Designing a minibinder against Cas2

The target was the bacterial CRISPR-associated endoribonuclease Cas2.

Target sequence: MSMTLAVTRNVSPRIRGFLASSMLELAPGVYSAPRLSPAVRDRIWTVLQDWFKAEQEASVVMVWQDANMPGGQSVKTLGLPPVELVELDGLIVTRHP

Starting binder sequence: SDEDDDDEDLDDEELLKKLKKWVKKEGYKVADDDIKALVQLHKELGGEKTLKSFKKYIKKILQ

Structure prediction before any mutation:
Amino acid sequence: MSMTLAVTRNVSPRIRGFLASSMLELAPGVYSAPRLSPAVRDRIWTVLQDWFKAEQEASVVMVWQDANMPGGQSVKTLGLPPVELVELDGLIVTRHP
Amino acid sequence: SDEDDDDEDLDDEELLKKLKKWVKKEGYKVADDDIKALVQLHKELGGEKTLKSFKKYIKKILQ
């Protein structure tokens, strides 16, 4: 189990209600789950993907601990350009492929 | 009508069938596949496996 963070912008009440049911709302549009299994996280993402089809000018970024990825984390987005984390000369930087 | 039945421990198919009917009755616009995903998510998050518990969970999300 690992910490998961979801940051949203301009999402509908349906998306906000769903995230608030599964995660802790730390601030408007910011959700955290301190101990979320990969299976639960993936199911949350599946519902988000399906419901996001009806959103307009909204975005979601989900990030979680992942020891096998650069910077020890994985990132997924909806409504934003894809983001990669890469190691370059000992530094972790973002890349938009 | 369904107050006492809401506390019953149902198998997954009976639960899903009753929830789909209830969602339609209440006027919520939710696809059947999403109801199935929500049922599974509620169980994985430690929710009780009763119709009453699932209705409360879905109400919290959709209202």

All structures and mutation effects described here were computed predictions, not measurements.

1. We begin with L41I, in the binder's third helix, where leucine lay against the target's Phe18, Arg43 and Ile44. The variant ranked better and became the running best. Isoleucine kept those partners and added the target's Val40, so its branching probably suited this largely nonpolar patch. Elsewhere, binder Tyr57 gained a hydrogen bond to target Ser22, while binder Ile61 left target Ser21.

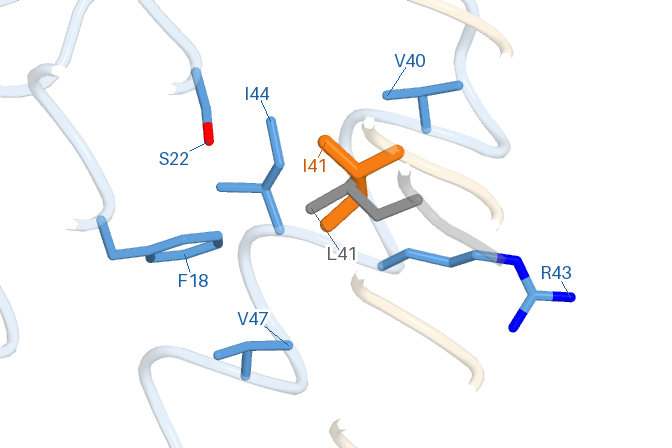
L41I, with the old side chain in gray, the new in orange, and target residues including Phe18, Val40, Arg43 and Ile44 in blue. Each close-up shows one of several predicted models, with close polar atoms joined by dashes; the text counts only contacts that most of the models share.

2. I41F put an aromatic ring in place of that isoleucine, among the target's Phe18, Val40, Arg43 and Ile44. This was a large predicted loss, and isoleucine stayed. No reliable binding pose emerged, which suggested that the ring was too bulky for the space.

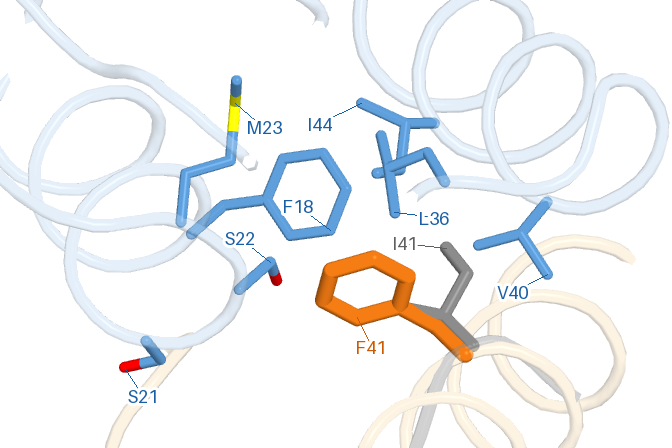
I41F, overlaid on the earlier design's pose, near target Phe18, Val40 and Ile44.

3. Next door, Q40W replaced a glutamine that rested on the target's Arg43. The ranking hardly moved, and the mutation was set aside. Tryptophan reached target Ala39 and Val40 as well as Arg43, and contacts appeared elsewhere, but binder Tyr57 lost its hydrogen bond. Gains and losses may have cancelled.

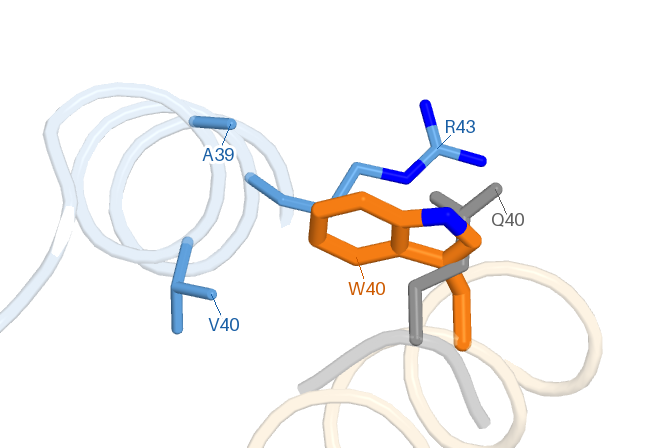
Q40W beside target Ala39, Val40 and Arg43.

4. One turn along the helix, E44I exchanged a glutamate touching target Val40 for a nonpolar residue. It was computed to be strongly unfavorable and was dropped. The binder could no longer be placed with confidence. Perhaps this position needed a polar tip, or tolerated branching near the backbone poorly.

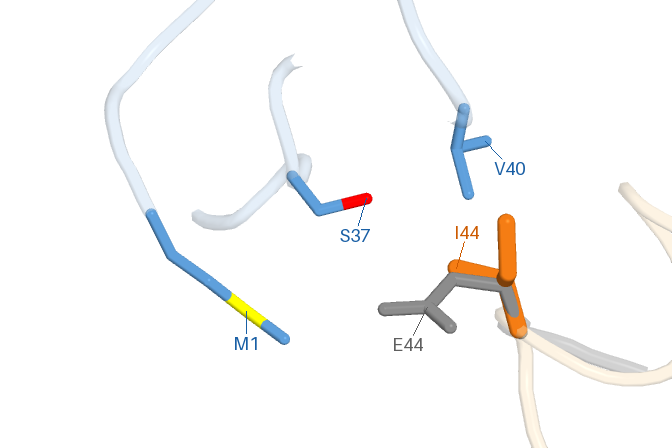
E44I, overlaid on the earlier design's pose, with target Met1, Ser37 and Val40.

5. In the fourth helix, I61L altered a residue that met the target's Gly17, Phe18 and Trp51. The variant ranked far worse than the running best and was discarded. Its binding pose was uncertain. Since leucine and isoleucine are the same size, shape was the likely cause.

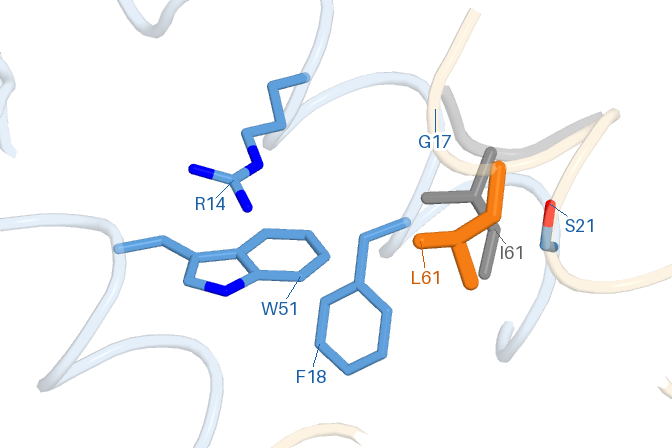
I61L with target Gly17, Phe18 and Trp51.

6. Back in the third helix, L38F enlarged a leucine that sat against target Phe18 and Trp51. This was predicted to impair binding, so leucine remained. Phenylalanine kept both partners and added target Val47, but binder Asp34 lost its packing against target Asp50, as did binder Ile61 against target Gly17. The ring may have nudged its neighbors out of place.

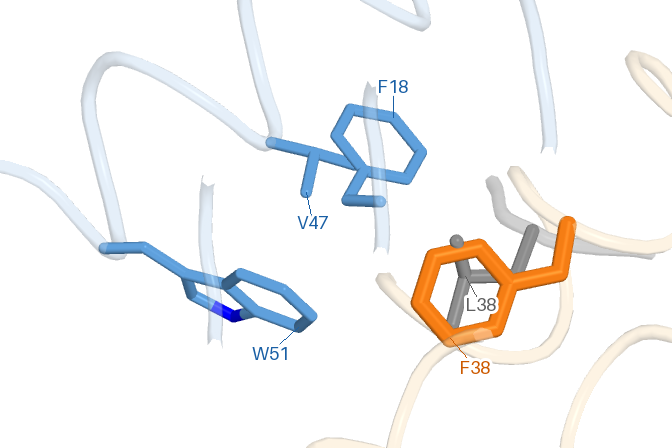
L38F with target Phe18, Val47 and Trp51.

7. I61W brought the largest side chain to the spot where isoleucine touched target Gly17, Phe18 and Trp51. Predicted affinity was much lower, and the mutation was rejected. No dependable complex was modelled, plausibly because a residue lying so close to the target's helix had no room to grow.

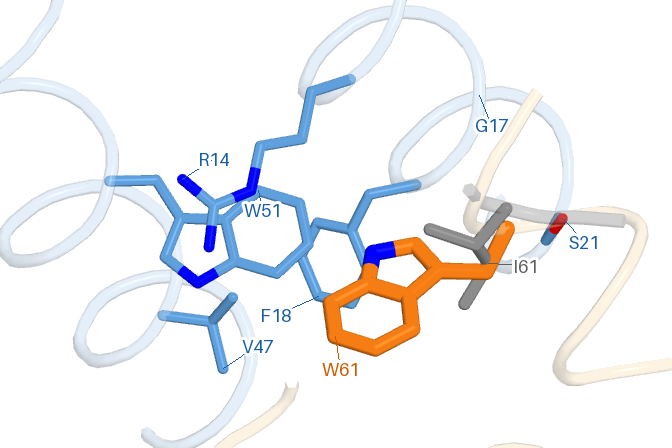
I61W among target Gly17, Phe18, Ser21 and Trp51.

8. L62W placed tryptophan one residue later, where leucine leaned on target Arg14. The result was computed to be about neutral, and the running best stood. The ring retained Arg14 and reached target Trp51, while binder Leu45 met target Val40. The end of the helix apparently had room for bulk but drew little benefit from it.

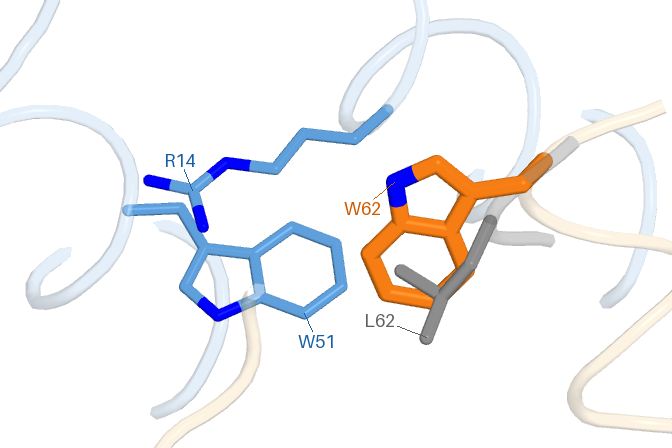
L62W beside target Arg14 and Trp51.

9. A37N lengthened a third-helix alanine that only grazed the target's Arg43 and Val47. It was predicted to improve binding and joined L41I in the running best. Asparagine settled against Arg43 and formed a hydrogen bond with it. An amide oxygen is a natural partner for arginine, and this pairing probably supplied the gain.

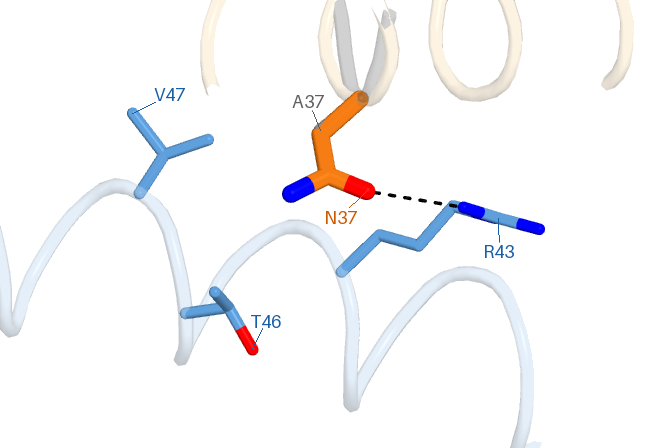
A37N with target Arg43, Thr46 and Val47.

10. K60R swapped one positive residue for another in the fourth helix, where lysine lay against target Ser21. Predicted affinity was essentially unchanged, and lysine was retained. Arginine made a hydrogen bond to Ser21 in place of the packing, seemingly an even trade, perhaps because water competes for such bonds.

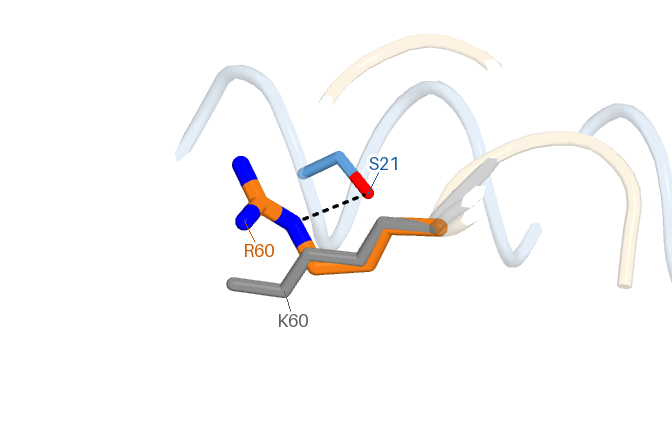
K60R next to target Ser21.

11. With N37W, tryptophan replaced the asparagine that touched and hydrogen-bonded to target Arg43. A large predicted loss followed, so asparagine stayed. The variant had no trustworthy pose. Losing the amide while forcing a large ring toward the target's helix could account for that.

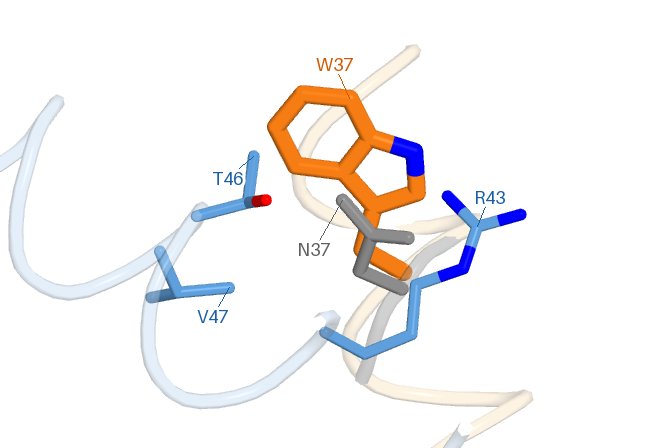
N37W with target Arg43, Thr46 and Val47.

12. K49V changed a binder loop lysine that had no consistent contact with Cas2. It ranked about level with the running best and was not kept. Valine found no lasting partner either, although binder Leu45 picked up target Val40. This side chain probably lay too far from the interface to matter much.

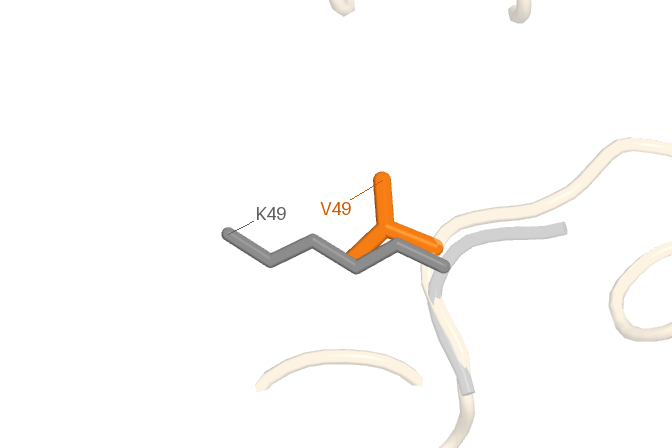
K49V, with no target residue near enough to be drawn.

13. E44Q removed the charge from the third-helix glutamate beside target Val40 while preserving its shape. The computed effect was negligible, and glutamate remained. Glutamine still touched Val40; binder Asn37 gained target Val47, and binder Leu62 lost target Arg14. Set beside E44I, this suggested that polarity or shape mattered here more than charge.

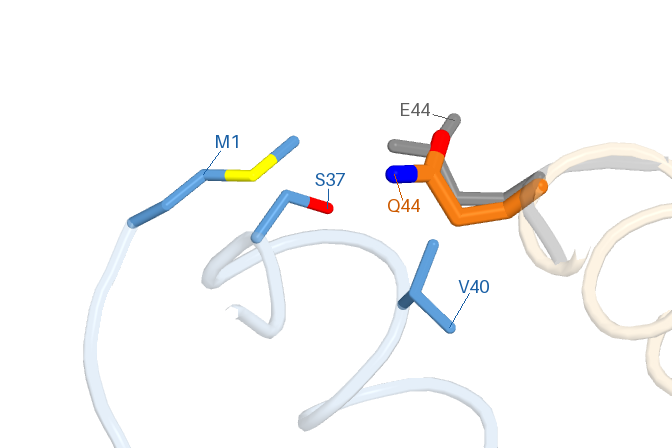
E44Q with target Met1, Ser37 and Val40.

14. L38F came up again, now with Asn37 in the binder, replacing the leucine against target Phe18 and Trp51. It ranked far worse and was discarded. The ring again added target Val47, which Asn37 also reached. Binder Asp34 lost its packing against target Asp50, and binder Leu62 shifted from target Arg14 to Trp51. Once more, extra bulk seemed to disturb the surrounding fit.

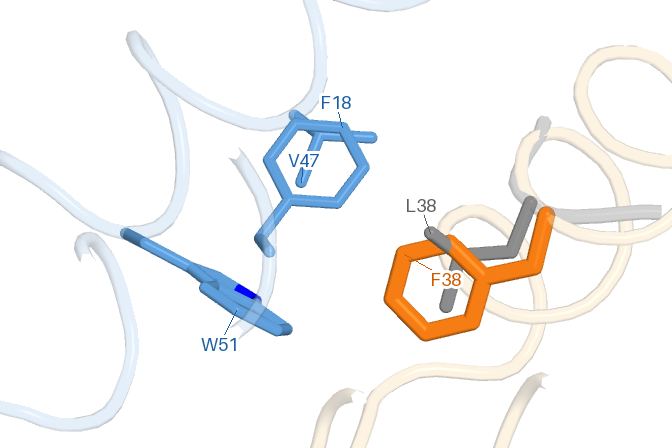
L38F beside target Phe18, Val47 and Trp51.

15. D34L removed a third-helix aspartate that hydrogen-bonded to target Trp51 but also pressed against the similarly charged target Asp50. The mutation was computed to be highly unfavorable and was not adopted. No convincing pose remained. The hydrogen bond, which leucine's side chain cannot make, may have been worth more than any relief from charge repulsion.

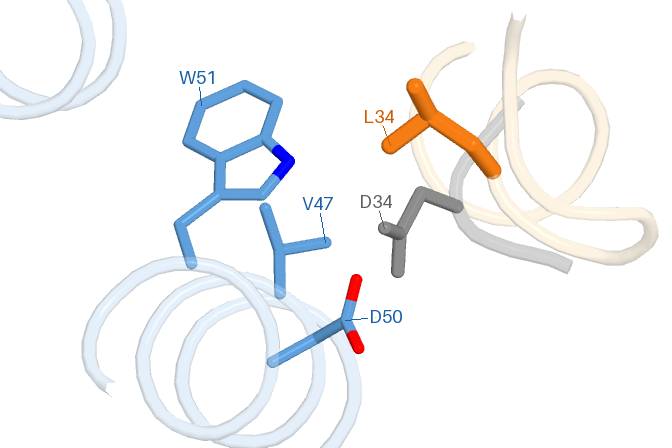
D34L with target Val47, Asp50 and Trp51.

16. I61L was also repeated in the binder carrying Asn37, where isoleucine still met target Gly17, Phe18 and Trp51. Predicted affinity was lower, and isoleucine was kept. This time a pose was available, and leucine held on to Phe18 alone. Binder Leu38 gained target Val47, but binder Tyr57 lost target Ser21 and Ser22. Isoleucine's shape probably helped seat the fourth helix.

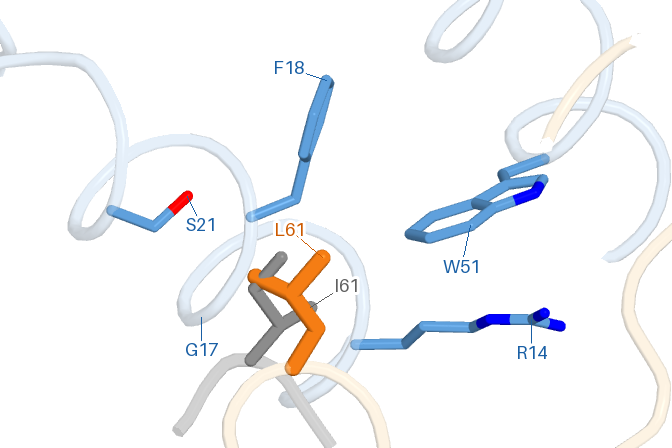
I61L near target Gly17, Phe18, Ser21 and Trp51.

17. I41E introduced a negative charge where isoleucine nestled among target Phe18, Val40, Arg43 and Ile44. It was predicted to impair binding severely, leaving the running best unchanged. The complex could not be modelled reliably. The cost of burying a carboxylate among nonpolar groups likely outweighed any attraction to Arg43.

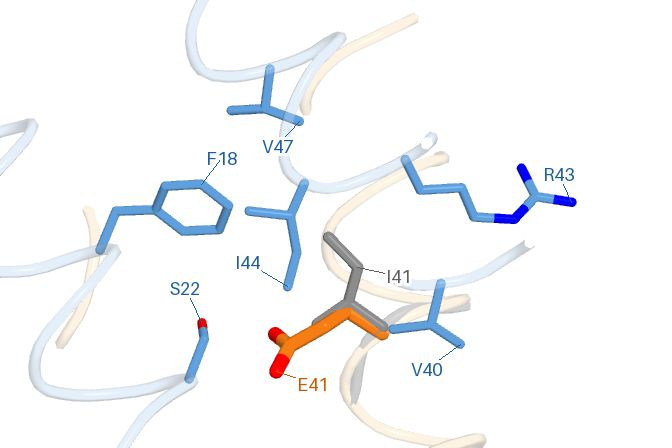
I41E, overlaid on the earlier design's pose, with target Phe18, Val40, Arg43 and Ile44.

18. V30I added a carbon to a binder loop valine that only brushed target Arg14 and Trp51. This was a predicted gain, and the variant became the running best. Isoleucine made only glancing contact with Trp51, so the contacts did not explain the improvement.

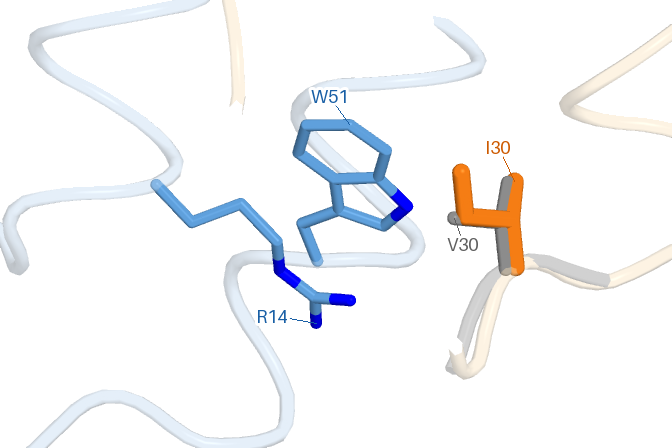
V30I near target Arg14 and Trp51.

The best design overall carried L41I, A37N and V30I. It ranked far better than the starting binder, and its interface was predicted with confidence.

Final binder sequence: SDEDDDDEDLDDEELLKKLKKWVKKEGYKIADDDIKNLVQIHKELGGEKTLKSFKKYIKKILQ

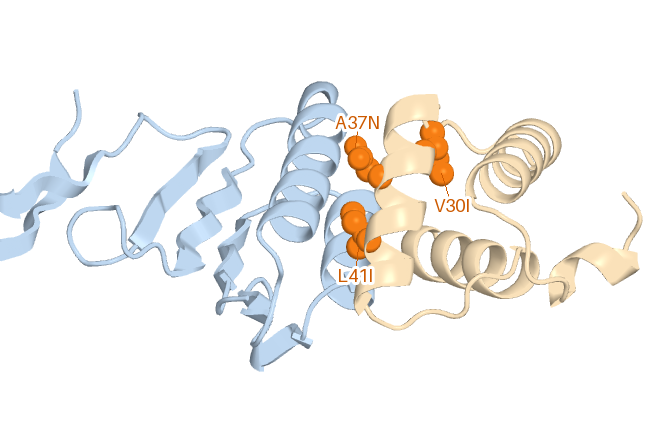
The whole final complex, with Cas2 in pale blue, the binder in pale orange, and the side chains changed by V30I, A37N and L41I as orange spheres.

So what did this target want from a binder? The predictions favored a closely fitted aliphatic core around the target's Phe18. Binder Ile41 also reached target Val40, Arg43 and Ile44, while binder Leu38 and Ile61 both spanned target Phe18 and Trp51. Shape counted, as isoleucine ranked above leucine at both 41 and 61.

Around that core, the predictions favored short polar side chains that could form hydrogen bonds: binder Asp34 with target Trp51, and binder Asn37 with target Arg43. Binder position 44 accepted glutamate or glutamine, and position 30 did better with isoleucine than valine. The hydrogen bonds from binder Tyr57 to target Ser22 and from the backbone of binder Lys29 to target Arg14 were present in the final model, but neither binder residue was mutated.

The changes to avoid, by these predictions, were aromatic rings at binder positions 37, 38, 41 and 61, a negative charge at 41, and aliphatic replacements at 34 and 44. The mutations tried at 40, 49, 60 and 62 made little difference, even when they added contacts. Touching more of Cas2 appeared to matter less than fitting it well.